# Nanobody design against Arthrobacter RidA

The target was the enamine deaminase RidA from an unclassified Arthrobacter, possibly represented here by a single domain. The site was a mostly helical surface with adjoining loops.

Target sequence: MKRKLEAATVGPFSAGIISDGICYLSAQGGLDPMTGDVVPGGIRAETRQAMENIAAILASGGMTLDDVLTVTCYLTDISEWPAMNEEYASHFGADQILPARTAVAVAALPLNLRIEIAATARAPR

Starting nanobody: QVQLQESGGGLVQAGGSLRLSCAASGSTSSILFMGWYRQAPGKQREFVAISYGGGTLYAGSVKGRFTISRDNAKNTVYLQMNSLEPEDTAVYYCNVHDRHKMYWGQGTQVTVSA

In silico complex, binder last:
């Protein structure tokens, strides 16, 4: 049965959808969840905030980053990939099985974000 | 190891307010997220609110009525519940976690009478 995560959103989408033991998360950018502003500090700061936003939304459904199965990173400037990758890696444990990942460049992201990160996760049934 | 102690539950009439508290002790330096969940009779435990990185996330059903706040010096999270309705009746659980492991309190009962 399809169900949504109860985390509130401000747009025409759910924060995440659970069906058949999988959670499909809306992509998250480096936005301050209180103000909606892009956090200062460039790609590293935006990546950190996006990962924290993902972790918080997962927590609303009883999940953690250990449950993440797939990740897609959408960058507006592929030259920032090494800096993004260093920050991204810091969110996972040394012995954790890492999610499958794709990273690609796109022409633009909303709100002039440098990165958005989409994810899927295993979910409690 | 993290230990959690909730307090502040009770009986209140509809329209009333309660403030819940949860103090974390033990290995608290790794805690990134502190929050609240609830479980009504016959229902699954559901998300209420979480505090992280100076920000908050609320369930749609409580946004505007409930306010989460946090005192990092005391490792304590609060839930101010205003405009309570009978459907808010539940056991409220404190939850804290790093990015990978969750810790749960024993729960505190909130009962909202019509």
């Amino acid at each position: 049965m399809k169900r949504k995560l109860e985390a509130a959103t401000v747009g025409p989408f759910s924060a995440g959808i659970i069906s058949d033991g999988i959670c499909y998360l809306s992509a998250q950018g480096g936005l301050d969840p209180m103000t909606g502003d892009v956090v200062p500090g460039g790609i590293r700061a935006e990546t950190r905030q996006a990962m924290e936003n993902i972790a918080a939304i997962l927590a609303s459904g009883g999940m953690t980053l250990d449950d993440v199965l797939t990740v897609t990173c959408y960058l507006t400037d592929i030259s920032e990939w090494p800096a993004m990758n260093e920050e991204y890696a810091s969110h996972f444990g040394a012995d954790q099985i890492l999610p499958a990942r794709t990273a690609v460049a796109v022409a633009a992201l909303p709100l002039n974000l440098r990165i958005e990160i989409a994810a899927t996760a295993r979910a409690p049934r | 190891q993290v230990q959690l102690q909730e307090s502040g539950g009770g009986l209140v009439q509809a329209g009333g307010s309660l403030r819940l508290s949860c103090a974390a002790s033990g290995s608290t330096s790794s805690i990134l997220f502190m929050g609240w969940y609830r479980q009504a009779p016959g229902k699954q435990r559901e998300f209420v609110a979480i505090s992280y990185g100076g920000g908050t996330l609320y369930a749609g059903s409580v946004k505007g009525r409930f306010t989460i706040s946090r005192d990092n010096a005391k490792n304590t999270v609060y839930l101010q519940m205003n405009s309570l309705e009978p459907e808010d009746t539940a056991v409220y659980y404190c939850n804290v976690h790093d990015r990978h492991k969750m810790y749960w309190g024993q729960g505190t009962q909130v009962t909202v009478s019509a």

Numbering is sequential along each chain and follows no antibody scheme. The site centred on the target helix carrying Glu52 to Ser60, flanked by Glu6 to Ala8, the Pro33 loop, and a patch around Leu65 and His91.

All structures and binding outcomes here were predicted, with no affinity measurements behind them. Each trial was compared with the reference, the best design up to that point, initially the starting nanobody.

## Trial 1: Gly54 to Tyr

Changing binder Gly54 to Tyr lowered computed binding. This CDR2 glycine had only grazed target Met34, and with tyrosine no reliable bound arrangement emerged. The loop may need glycine's small size or backbone freedom.

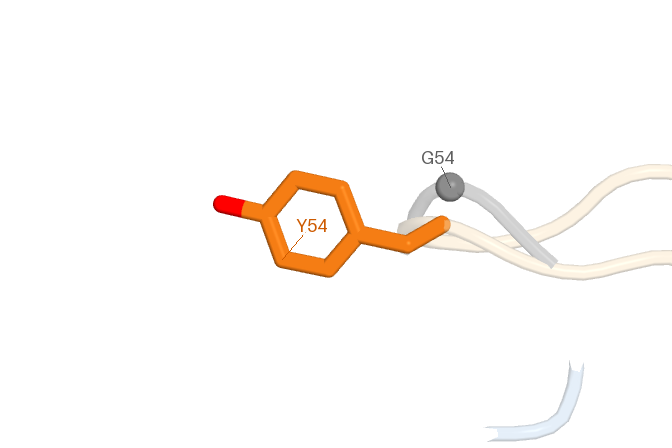
Gly54 to Tyr, with the old residue gray and the new orange; target residues, blue in close-ups, are too distant to be drawn here. These views use one predicted model apiece and draw its polar contacts as dashes; a bond that most other predictions lack is treated as absent in the text.

## Trial 2: Tyr58 to Met and His100 to Leu

Together, Tyr58 to Met and His100 to Leu gave a predicted gain, and both entered the reference. In CDR2, Met58 kept the backbone hydrogen bond to target Ala8. In CDR3, Leu100 gave up histidine's hydrogen bonds to target Asp66 and His91, retained the backbone bond to Thr64, and lay against Leu65 as well as Asp66. Binder Phe33 also reached target Glu52. Added nonpolar contact may have helped, but neither edit was tested alone.

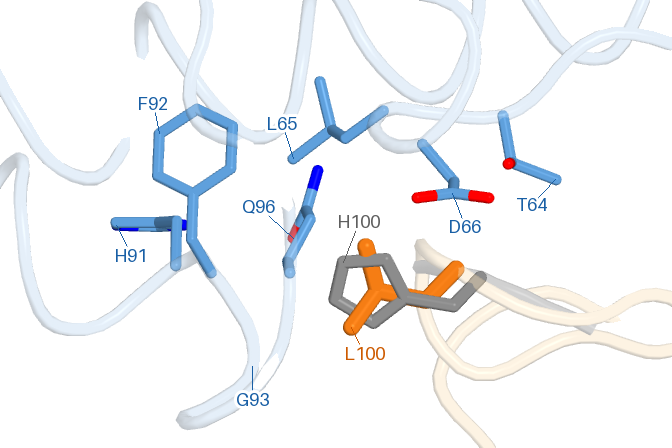
His100 to Leu beside target Thr64, Leu65, Asp66 and His91.

## Trial 3: Ile50 to Tyr

Ile50 to Tyr was strongly disfavored by the calculation. The CDR2 isoleucine had rested on target Ala59, while the variant could not be placed with confidence. A long aromatic side chain probably had too little room against the helix.

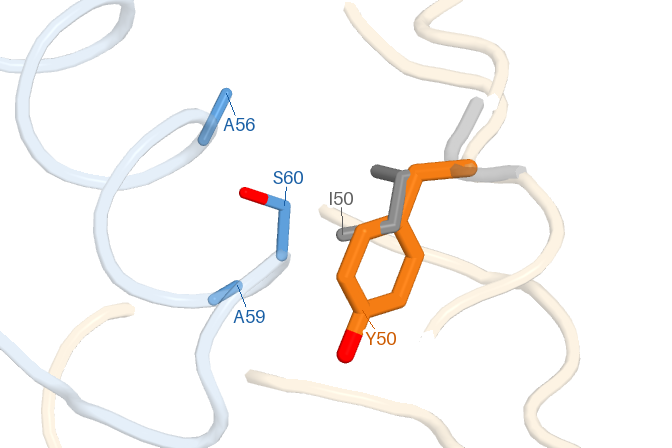
Ile50 to Tyr near target Ala56, Ala59 and Ser60.

## Trial 4: Gly55 to Arg and Leu100 to Phe

Computed binding fell sharply with Gly55 to Arg and Leu100 to Phe. Gly55, in CDR2, had skimmed target Pro33 and Met34, and Leu100 had contacted target Thr64, Leu65 and Asp66. Both edits added bulk, but without a dependable model of the complex, the cause stayed unresolved.

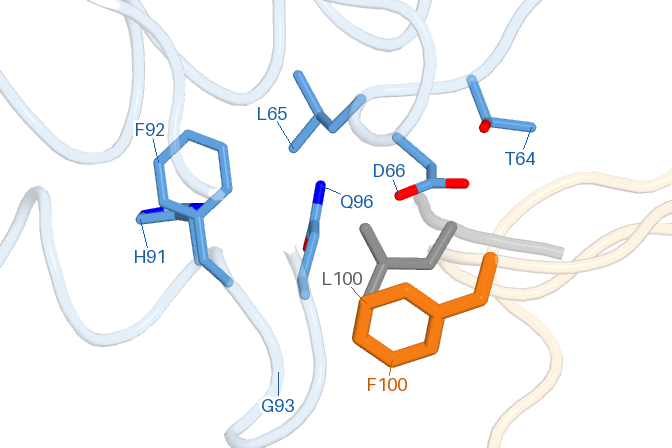
Leu100 to Phe with target Thr64, Leu65, Asp66 and His91.

## Trial 5: Ile50 to Val and Tyr52 to Leu

Pairing Ile50 to Val with Tyr52 to Leu produced a large predicted loss. Binder Ile50 had touched target Ala59, while Tyr52, also in CDR2, had nestled among target Pro33, Glu52, Asn53 and Ala56 and hydrogen-bonded to Asn53. The variant's placement was uncertain. The smaller side chains may have left gaps, and leucine has no hydroxyl to offer asparagine.

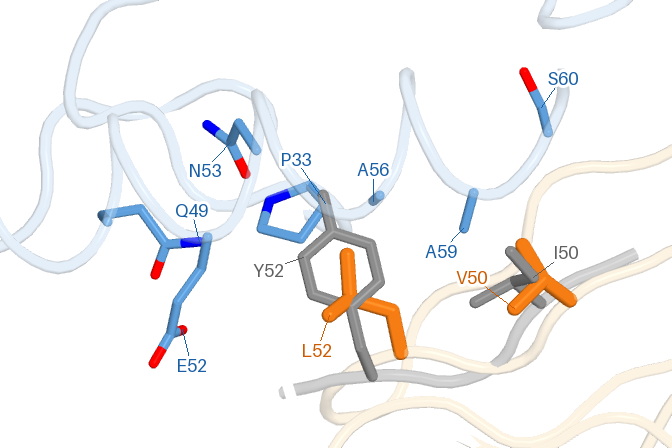
Tyr52 to Leu and Ile50 to Val facing target Pro33, Asn53, Ala56 and Ala59.

## Trial 6: Gly54 to Arg and Met58 to Leu

Gly54 to Arg with Met58 to Leu was expected to reduce affinity. Arginine extended glycine's faint contact with target Met34 to Asp32 and Pro33 but formed no salt bridge. Leu58 preserved the backbone bond to target Ala8. Binder Ile50 lost its contact with target Ala59, perhaps reflecting a poorer fit on the helix.

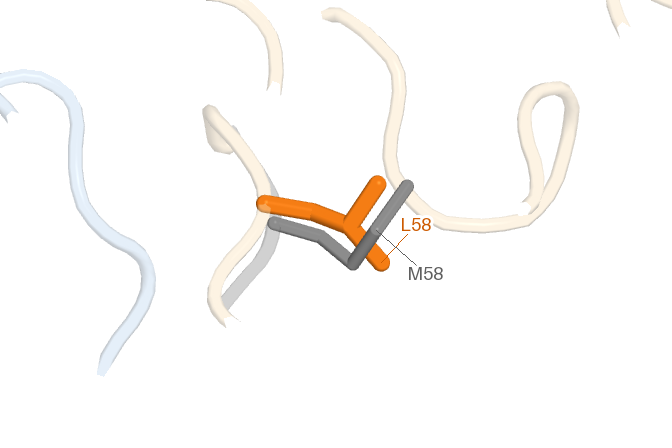
Met58 to Leu, with no target residue near enough to be drawn.

## Trial 7: Leu57 to Val

Shortening the binder's Leu57 to Val sent computed binding far down. This CDR2 leucine had bridged target Ala7 and the helix residues Ala56 and Ile57. No trustworthy complex was obtained with valine, which plausibly lacked the reach to cover that hydrophobic patch.

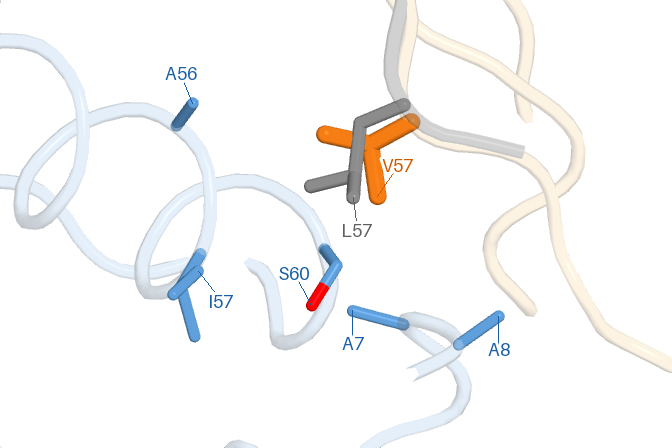
Leu57 to Val among target Ala7, Ala8, Ala56, Ile57 and Ser60.

## Trial 8: Tyr52 to Lys

Tyr52 to Lys was expected to reduce affinity greatly. Tyrosine had supplied broad packing and the hydrogen bond to target Asn53, whereas the lysine variant had no well-defined binding mode. A flexible, charged chain was probably a poor substitute for the ring beside target Pro33 and Ala56, even with Glu52 nearby.

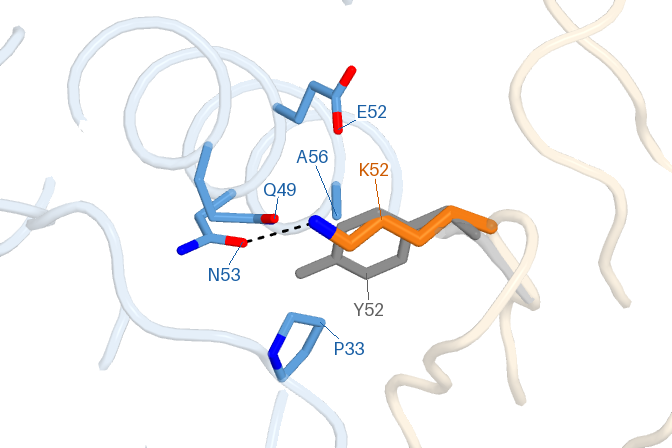
Tyr52 to Lys next to target Pro33, Glu52, Asn53 and Ala56.

## Trial 9: Met58 to Tyr and Arg99 to Ala

Reverting Met58 to Tyr while changing Arg99 to Ala brought a predicted loss. Position 58 still bonded to the backbone of target Ala8. In CDR3, Ala99 kept the backbone bond and packing with target Leu65, but lacked arginine's contacts with Ala55 and His91, including a hydrogen bond to the latter. Emptying that space may have been costly, although the reversion could also have contributed.

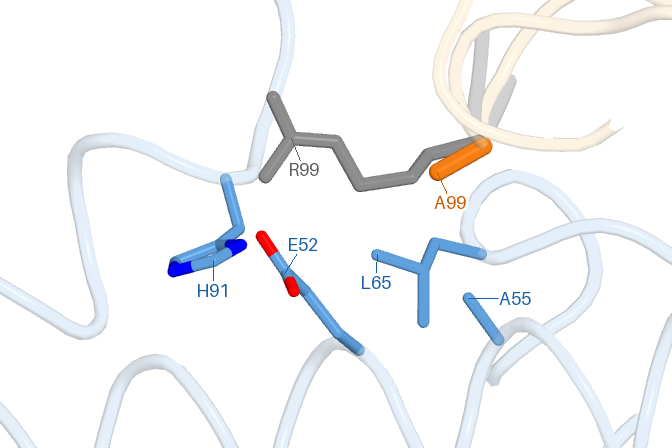
Arg99 to Ala with target Glu52, Ala55, Leu65 and His91.

## Trial 10: Gly53 to Ser and Gly54 to Pro

The CDR2 edits Gly53 to Ser and Gly54 to Pro were disfavored by the calculation. Position 53 traded a marginal contact with target Pro33 for one with Glu52. Pro54 leaned on target Pro33, where glycine had brushed Met34, and binder Phe33 lost touch with target Glu52. Replacing adjacent glycines may have restricted the loop's shape.

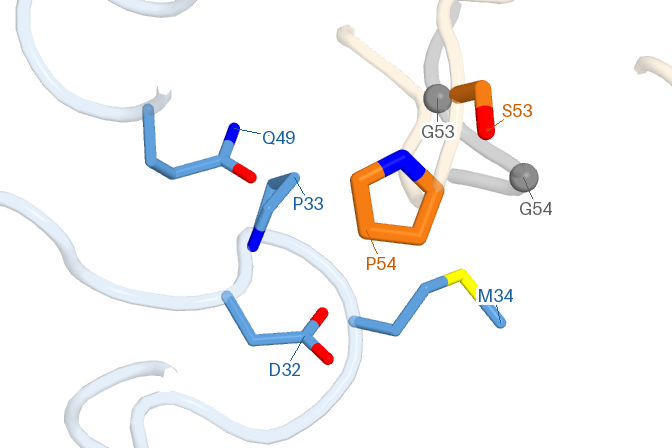
Gly54 to Pro and Gly53 to Ser near target Asp32, Pro33, Met34 and Gln49.

## Trial 11: Gly54 to Phe

With Gly54 to Phe, computed binding went down. The ring settled against target Met34, which glycine had scarcely reached, so the contacts did not explain the result. Every variant replacing Gly54 had fared worse, suggesting a backbone preference for glycine.

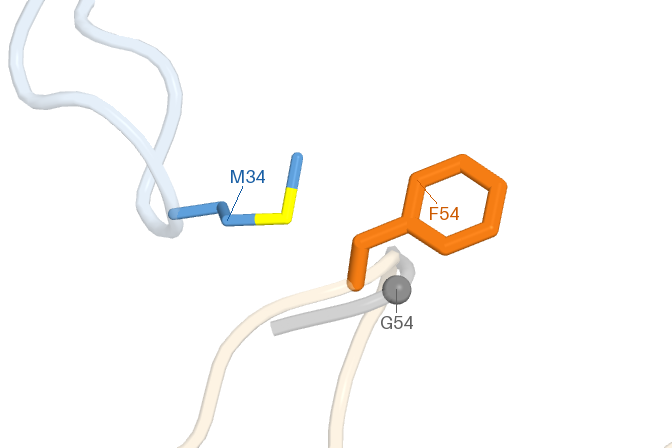
Gly54 to Phe beside target Met34.

## Trial 12: Gly53 to Phe

Gly53 to Phe led to a steep predicted loss. Glycine had made only glancing contact with target Pro33, and the variant yielded no convincing complex. The ring may have crowded the interface or disturbed the neighbouring binder Tyr52.

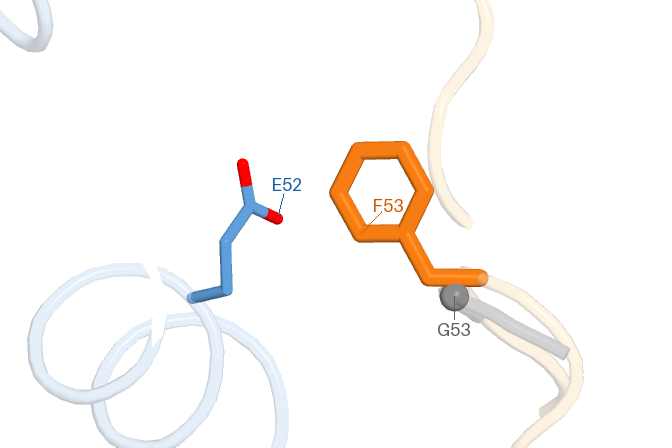
Gly53 to Phe beside target Glu52.

## Trial 13: His97 to Ala

Trimming His97 to Ala raised computed binding, and the edit was carried forward. The CDR3 histidine had pressed on target Ala59, while alanine made no lasting target contact. Binder Ile50 gained contact with target Ser60, and binder Phe33 parted from target Glu52. Removing bulk may have let the nanobody sit better on the helix.

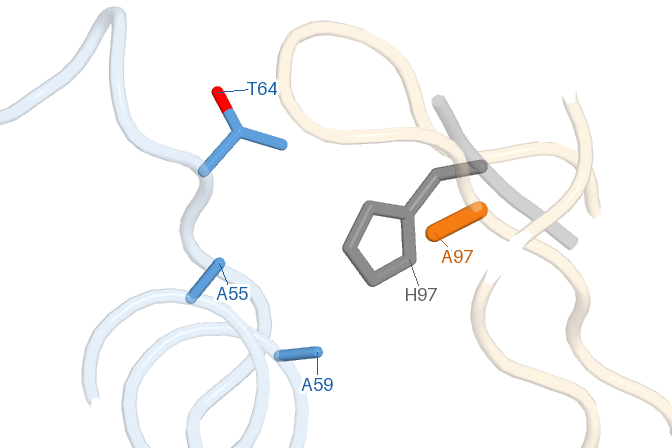
His97 to Ala near target Ala55, Ala59 and Thr64.

## Trial 14: Arg99 to Phe and Leu100 to His

Arg99 to Phe with Leu100 to His was expected to enhance affinity, and this design became the reference. Phe99 kept arginine's backbone bond to target Leu65 and its packing against Leu65 and His91, and also covered Glu52 and Ala55. The restored His100 exchanged leucine's contact with target Leu65 for hydrogen bonds to Asp66 and the His91 backbone. An aromatic ring beside a polar neighbour seemed to suit this mixed surface, though their contributions were not separated.

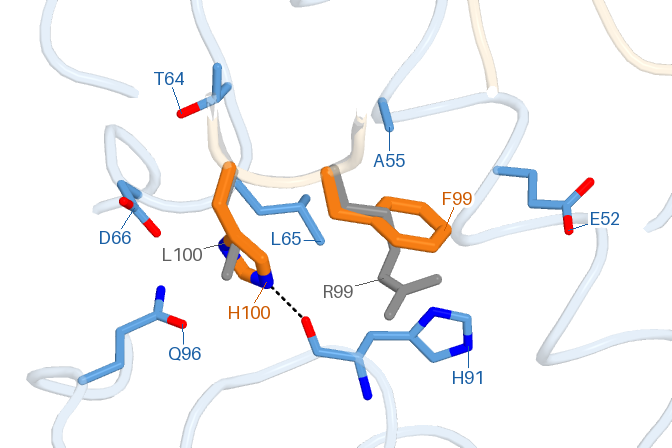
Arg99 to Phe and Leu100 to His with target Glu52, Ala55, Leu65, Asp66 and His91.

## Trial 15: Tyr52 to Trp

Enlarging Tyr52 to Trp was heavily disfavored by the calculation. Tyrosine had fitted against target Pro33, Asn53 and Ala56, and the tryptophan variant could not be positioned reliably. Alongside the leucine and lysine variants, this suggested that tyrosine's particular shape and hydrogen bonding mattered.

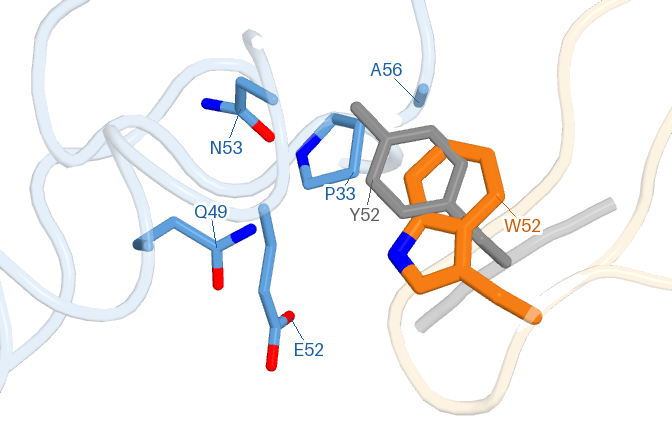
Tyr52 to Trp facing target Pro33, Asn53 and Ala56.

## Trial 16: Gly55 to Arg and Met58 to Asp

Gly55 to Arg and Met58 to Asp caused a large drop in computed binding. Unlike glycine, Arg55 engaged target Asp32 through a salt bridge and Gln49 through a hydrogen bond, and packed against Pro33 and Met34. Asp58 held the backbone bond to target Ala8. However, binder Ile50 lost target Ala59 and Ser60, and binder Tyr52 exchanged target Pro33 for Glu52. The new peripheral contacts may have come at the expense of central packing, or aspartate's charge may have been unwelcome.

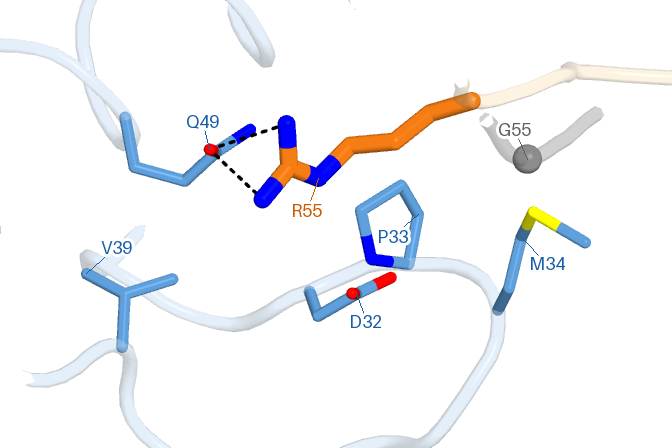
Gly55 to Arg among target Asp32, Pro33, Met34, Val39 and Gln49.

## The resulting design: Tyr58 to Met, His97 to Ala and Arg99 to Phe

The best design came from trial 14. It had a confidently modelled interface and a large predicted gain over the start.

Final nanobody: QVQLQESGGGLVQAGGSLRLSCAASGSTSSILFMGWYRQAPGKQREFVAISYGGGTLMAGSVKGRFTISRDNAKNTVYLQMNSLEPEDTAVYYCNVADFHKMYWGQGTQVTVSA

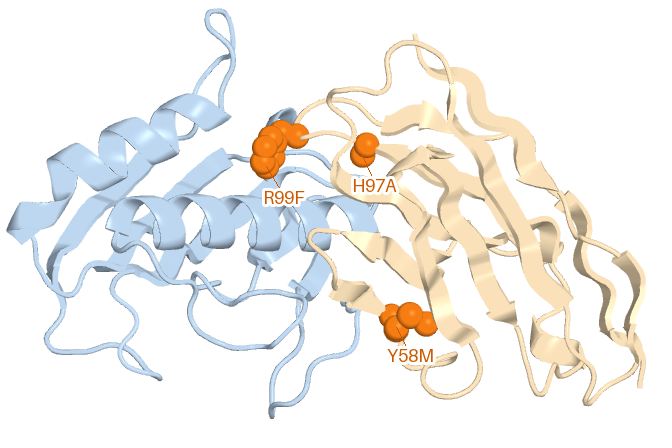
The whole final complex, with the target pale blue, the binder pale orange and side chains that differ from the start as orange spheres.

## What this target wants from a binder

The predictions favored a close fit on the central helix, with binder Ile50 and Leu57 providing aliphatic packing and Tyr52 a ring that hydrogen-bonded to target Asn53. In CDR3, they favored a small residue at 97 and the pairing of aromatic Phe99 with hydrogen-bonding His100. Backbone bonds from binder positions 58 and 60 held target Ala8 and Glu6; methionine was retained at 58, though its effect was never isolated. Binder Phe33, Tyr37, Phe47, Ala59 and Met102 also contributed contacts but went untested.

The calculations disfavored replacing binder Tyr52, shortening Leu57, placing a bulky ring at 50, and substituting the glycines at 53 to 55, although Gly55 was changed only in paired edits. Extra contacts with the target's Pro33 loop brought no predicted gain in any variant that made them.